Client: My target is DNA ligase: MTVTIVSVSMKTESGDDYLFTYDRVEGPEEFVELVEKDLGDELAYVYSFDLNVLYSRIEQYEFEDALRNRIAEMEDGE

The starting minibinder is: QRARAYLKDLKGMSRQEVMNAVAEGIAAREEGFPSAEEFVRRNYPNLSESDKRGLVEMIEEQLEANEERRRERRRQQ

The predicted pose of the binder on its target:
Amino acid sequence: MTVTIVSVSMKTESGDDYLFTYDRVEGPEEFVELVEKDLGDELAYVYSFDLNVLYSRIEQYEFEDALRNRIAEMEDGE
Amino acid sequence: QRARAYLKDLKGMSRQEVMNAVAEGIAAREEGFPSAEEFVRRNYPNLSESDKRGLVEMIEEQLEANEERRRERRRQQ
């Protein structure tokens, strides 16, 4: 049985290019929590990202929208 | 704070191909494939040895990070 995998690459204003791949992701909220835990405050400086969502009933744009919204929140409230 | 996992540029693969391969490697390991090295050897036999090592490294970094995350959740229960 294959579990949901969400892969994200992120480019930051400092010039870093990250790759994170999460297995067993239940949905967009958990995905964003995982990304934020890994990047911390640096997430506010991500200007470009790409996703690849495998084996999920949830559409990729929902994961994208959740991450985009979180980045925007951090930019406003940092 | 965990070690940061970086996207590595591989000569024989595009950015999207790398992302797909890493995700497929994670999925294969979850299904019981013996190792990241075996996955890369079987599925990407024509990559240079340098690109194979880079791909293996990325897969292993992601697997270790995911396993640590699962351990942390268990400790908090």

How does it sit?

Consultant: Its opening loop pairs backbone to backbone with target Asp17 and Leu19. Helix 1 lies across the target's strands, and helix 3 runs past target Thr21 and Asp38. Structures and outcomes alike are computed, and none is confirmed by experiment. Each variant builds on the template, the best design so far.

Client: What does V22M do?

Consultant: It scores level with the template. In helix 1, methionine trades valine's contact with target Leu19 for one with Thr21, apparently an even exchange.

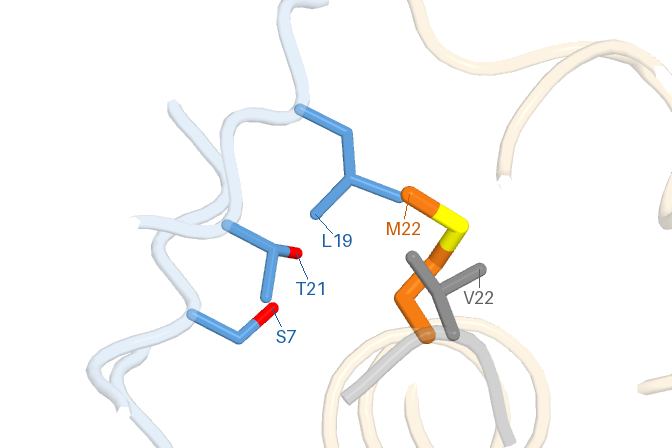
V22M, with the old side chain gray, the new one orange, and target Ser7, Leu19 and Thr21 blue. These views use one predicted model apiece and draw its polar contacts as dashes; the text goes by what most predictions agree on, which may be fewer bonds.

Client: And A5Q, L7S, V22M and R73E?

Consultant: Predicted binding is essentially unchanged. The loop loses its backbone bonds to target Asp17 and Leu19, and a salt bridge to target Glu30 becomes a like-charge pairing. The contacts don't explain this tolerance.

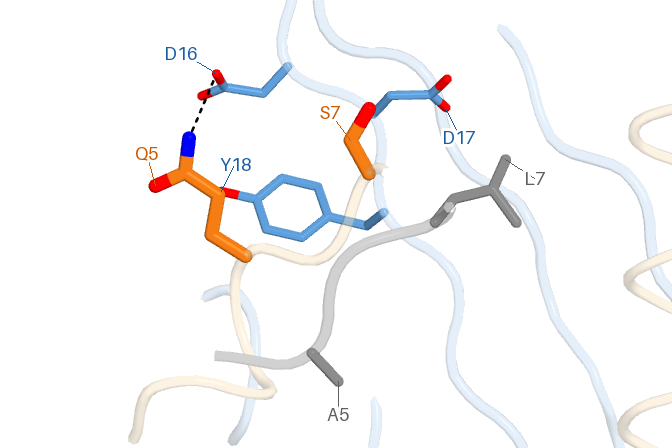
A5Q and L7S near target Asp17 and Tyr18, with the old binder laid onto the new pose.

Client: What about Y6W?

Consultant: The modelled interaction holds steady. The larger ring keeps the loop against target Asp16 but leaves Tyr18.

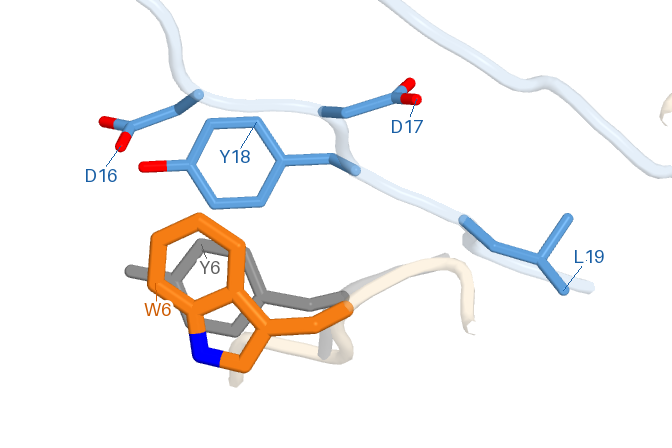
Y6W beside target Asp16 and Tyr18.

Client: V22E, E31R, N66S and R70I together?

Consultant: The modelled interaction gets much weaker. Binder Ile70 cannot keep arginine's salt bridge to target Asp23, and binder Glu22 puts a charge against hydrophobic target Leu19. Either could contribute.

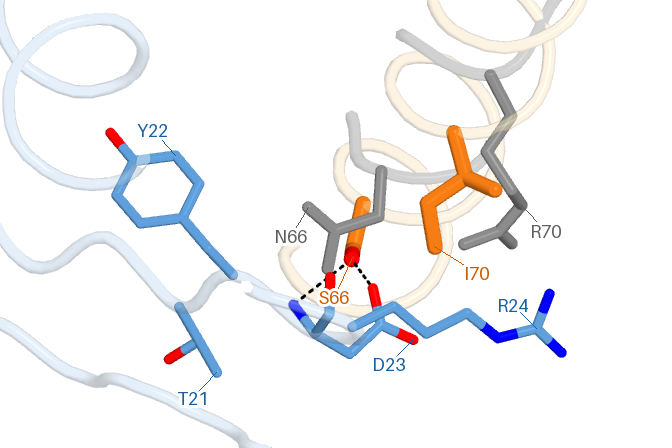
N66S and R70I near target Thr21, Asp23 and Arg24.

Client: How does Q62Y fare?

Consultant: It is predicted to weaken binding. Glutamine in helix 3 hydrogen-bonds to the backbone of target Leu19 and Thr21. Tyrosine loses the Thr21 bond, and the loop's backbone pairing also goes, perhaps through crowding.

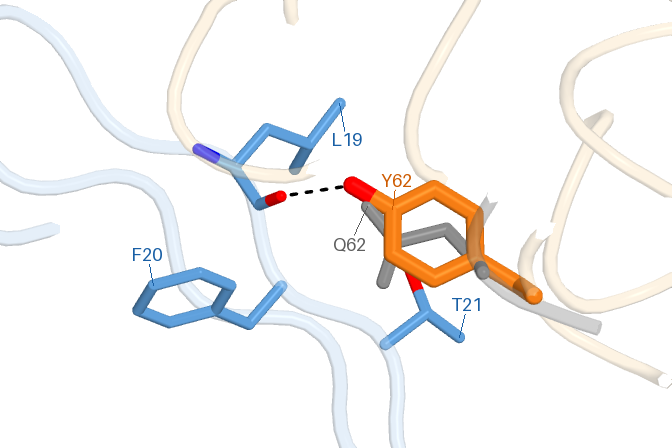
Q62Y beside target Leu19, Phe20 and Thr21.

Client: And E30L?

Consultant: This scores above the template and replaces it. The helix 1 glutamate forms a salt bridge with target Arg24 but sits near negative Asp23. Leucine rests against that aspartate, which also gains a hydrogen bond from binder Asn66. Removing the repulsion plausibly outweighs losing the bridge.

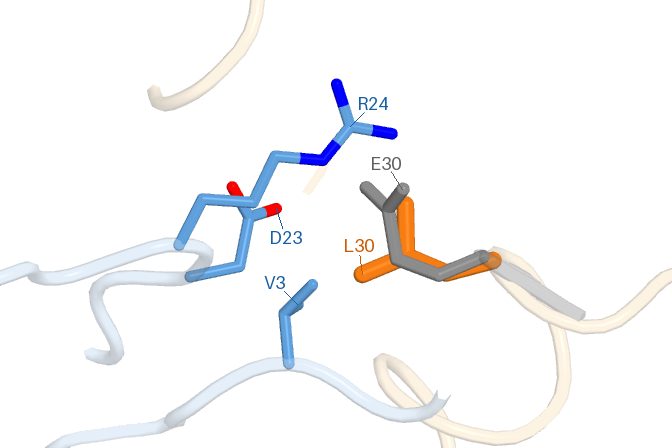
E30L beside target Asp23 and Arg24.

Client: What of A5V, L7I, Q16E and E31L?

Consultant: By the model, this variant is less likely to bind. The loop's backbone bonds to target Asp17 and Leu19 disappear, as does binder Glu31's hydrogen bond to target Thr2. An earlier variant tolerates losing that pairing, so the cause is uncertain.

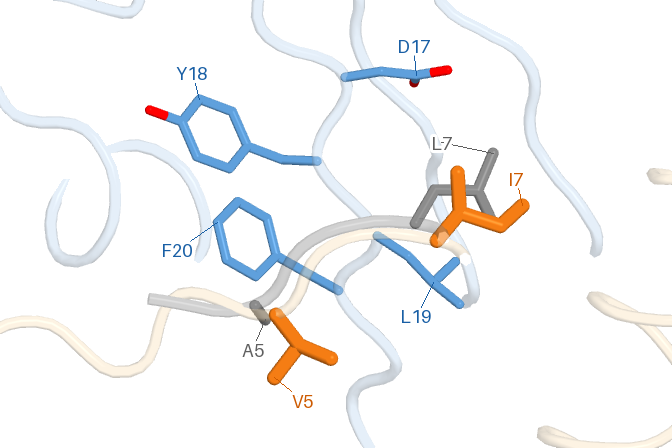
L7I and A5V near target Asp17 and Leu19.

Client: And Q62E?

Consultant: It scores below the template. Glutamate keeps the bond to target Thr21's backbone but loses the one to Leu19's, probably because it lacks glutamine's hydrogen-bond donor.

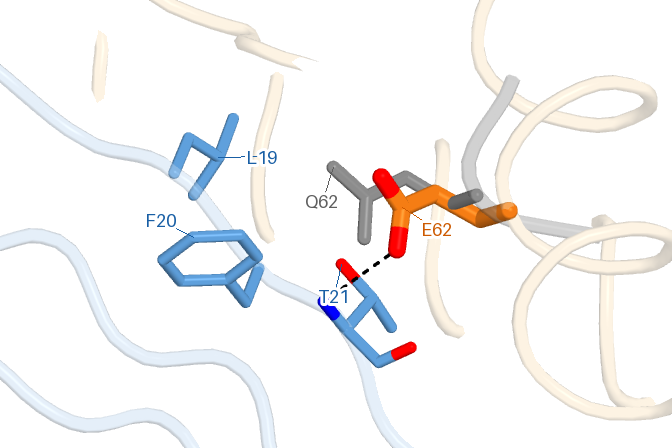
Q62E beside target Leu19, Phe20 and Thr21.

Client: What about R2A, Y6H, I26Y and A27F?

Consultant: The modelled interaction gets stronger, and all four changes enter the template. Binder Tyr26 spreads from target Thr21 to Ile5 and hydrogen-bonds to Asp23. Binder Phe27 covers target Ile5 and Tyr55, which alanine hardly reaches. In the loop, His6 hydrogen-bonds to target Asp16, while Ala2 largely lets go of target Asp38. Filling the hydrophobic patch may help, but no change is isolated.

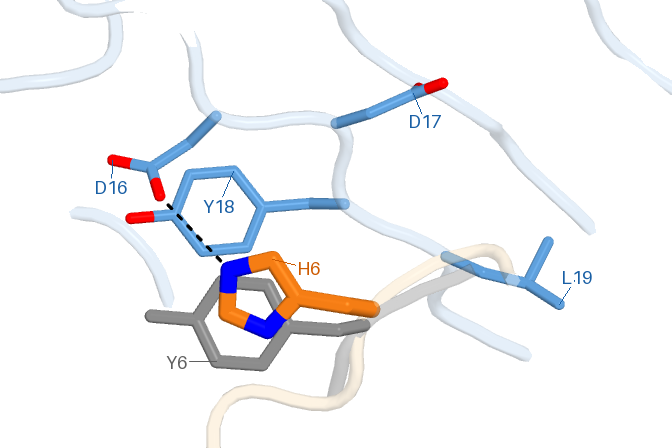
Y6H beside target Asp16 and Tyr18.

Client: R4K, A5V, L7P and L30M?

Consultant: They are predicted to weaken binding sharply. Lysine keeps the salt bridge to target Glu42 but loses arginine's bonds to the backbone of target Asp38 and Leu39. Proline, lacking an amide hydrogen, drops the pairing with target Asp17. Both losses may matter.

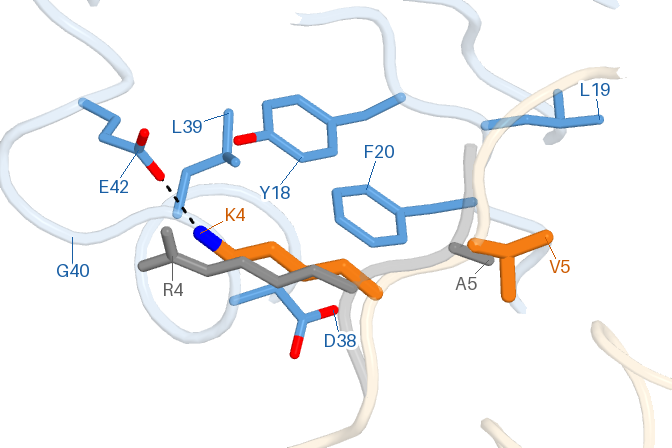
R4K and A5V near target Leu19, Asp38, Leu39 and Glu42.

Client: What does L30H do?

Consultant: It scores far below the template. Histidine only grazes target Asp23 and Arg24, suggesting that its flat, polar ring cannot reproduce leucine's fit against that aspartate.

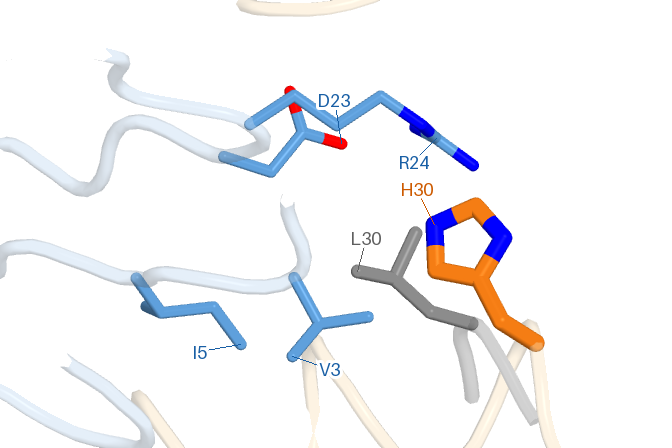
L30H beside target Asp23 and Arg24.

Client: And L7F?

Consultant: By the model, it is about as likely to bind. Phenylalanine preserves the backbone bond to target Asp17 and the packing against Asp17 and Leu19, so the extra bulk seems to add little.

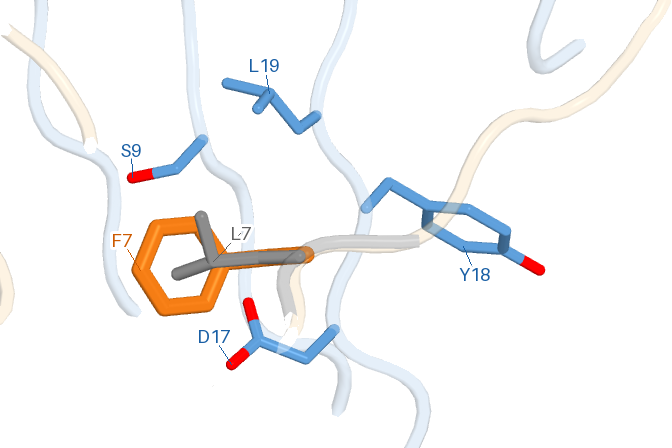
L7F beside target Asp17 and Leu19.

Client: How about E72F?

Consultant: The modelled interaction gets weaker. Neither side chain at this helix 3 position touches the target consistently, so the contacts offer no explanation.

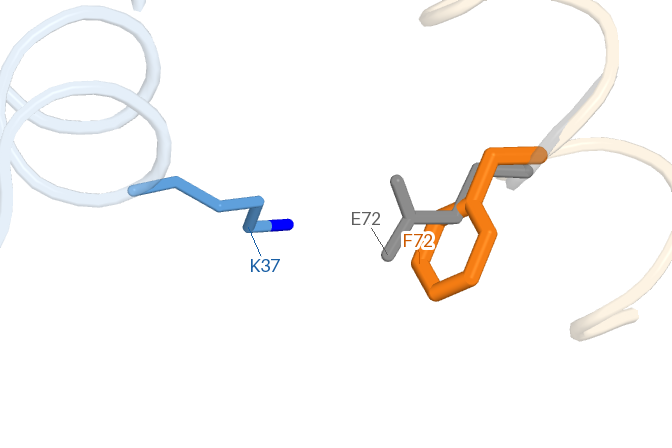
E72F with target Lys37.

Client: And R69Q?

Consultant: That is predicted to weaken binding greatly. From helix 3, arginine forms a salt bridge with target Asp38, lies against Tyr22 and bonds to Thr21's backbone. Glutamine instead hydrogen-bonds to target Asp38 and touches Leu34. Arginine's charge and reach probably both count.

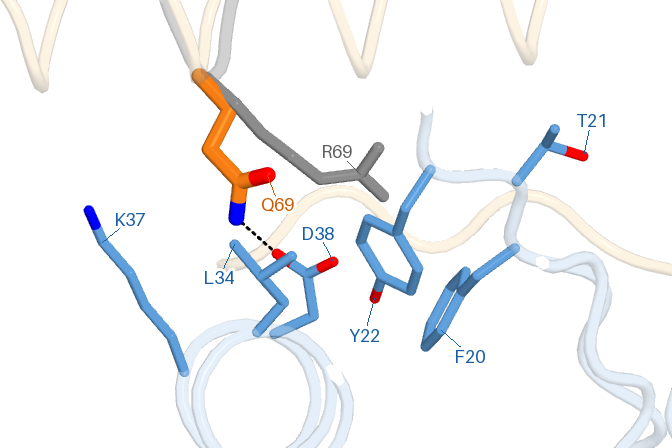
R69Q near target Thr21, Tyr22, Leu34 and Asp38.

Client: What about H6Y, L7F, R15P and F27L?

Consultant: This variant scores far below the template. Proline loses binder Arg15's salt bridges to target Asp17 and Asp50 and its hydrogen bond to target Ser9. The loop's hydrogen bond to target Asp16 goes too. Losing the arginine is a likely cause, though it isn't isolated.

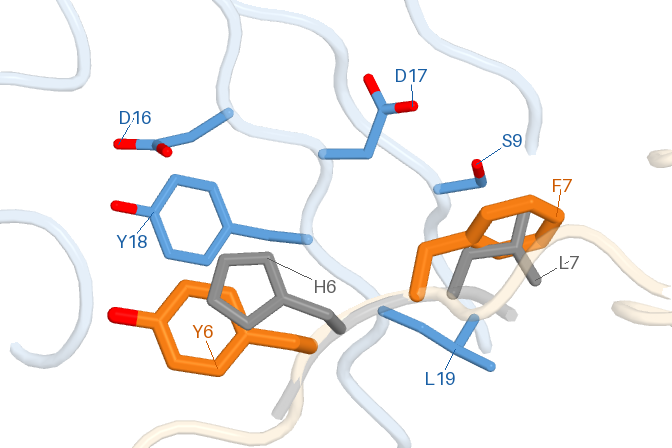
L7F and H6Y near target Asp16, Asp17 and Tyr18.

Client: Y26R, F27I, E31Y and E72H?

Consultant: By the model, this one is much less likely to bind. It has no reliable placement on the target, so its contacts can't be read. Removing both rings that cover target Ile5 may contribute.

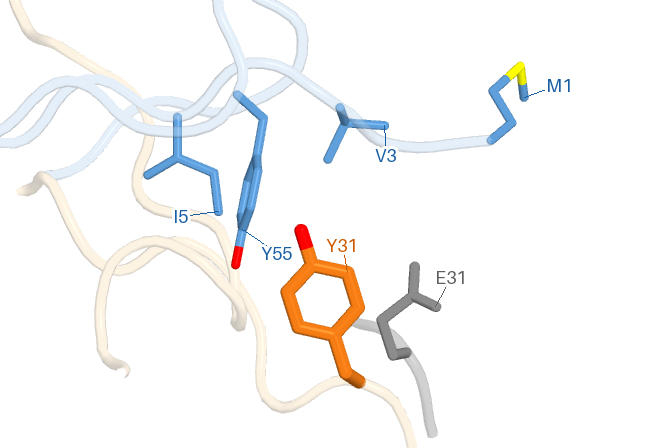
E31Y near target Met1 and Val3, with the variant laid onto the earlier design's pose.

Client: And A5T, E24I, F27Y and N66Y?

Consultant: The modelled interaction gets weaker. Binder Thr5 and Tyr27 keep their predecessors' contacts, while Ile24 makes no lasting ones. Binder Tyr66 replaces a hydrogen bond to target Asp23 with packing, which may suit a carboxylate less.

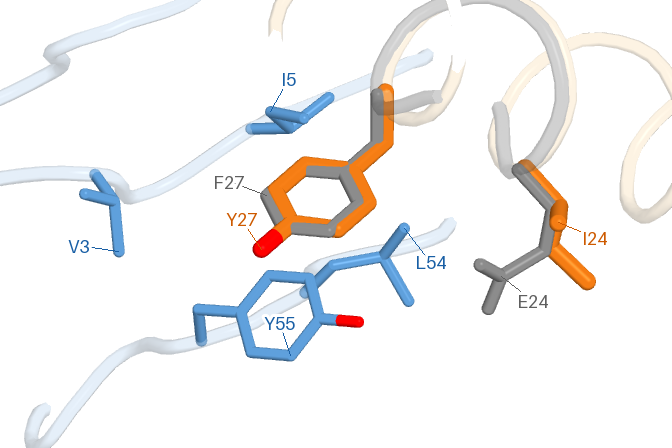
F27Y and E24I near target Ile5, Leu54 and Tyr55.

Client: What about L7W, Y26L, F27L and L30E?

Consultant: Together they are predicted to weaken binding substantially. Binder Leu26 touches only target Thr21, giving up Ile5 and Asp23, and binder Glu30 returns a negative charge beside that aspartate. Both could hurt, while binder Trp7 and Leu27 keep the existing contacts.

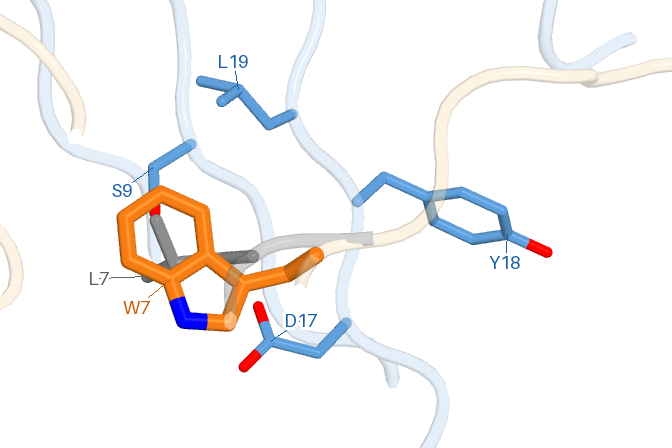
L7W beside target Asp17 and Leu19.

Client: Which design is best overall?

Consultant: The one carrying R2A, Y6H, I26Y, A27F and E30L. It scores far above the start, with a confidently predicted interface: QAARAHLKDLKGMSRQEVMNAVAEGYFARLEGFPSAEEFVRRNYPNLSESDKRGLVEMIEEQLEANEERRRERRRQQ

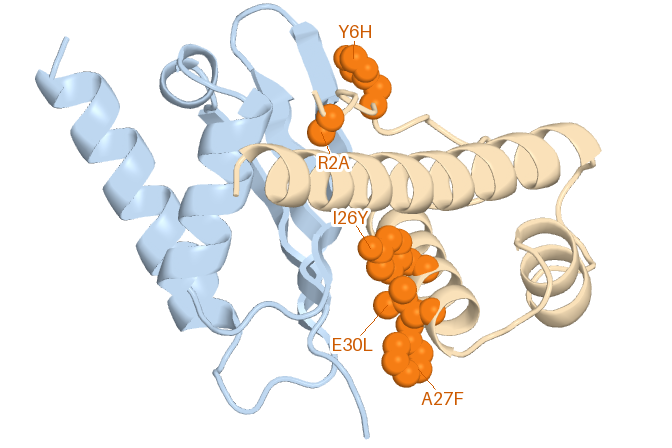
The final complex, with the target pale blue, the binder pale orange and side chains that differ from the start as orange spheres.

Client: So what does this target want from a binder?

Consultant: The predictions favor arginines facing its acidic residues: binder Arg69 at target Asp38 most clearly and, judging from combined changes, Arg15 at target Asp17 and Asp50, and Arg4 at target Glu42. They favor amides in helix 3, with Gln62 bonding to the target's strand backbone and Asn66 to target Asp23. In helix 1 they favor Leu30 and, as part of a group, aromatic Tyr26 and Phe27 over target Ile5 and Tyr55.

The binder's loop pairs with the target through its backbone and tolerates some larger side chains at positions 6 and 7. Within the binder, the predictions argue against glutamate or histidine at 30, tyrosine or glutamate at 62, glutamine at 69 and phenylalanine at 72, and less certainly against proline at 7 or 15.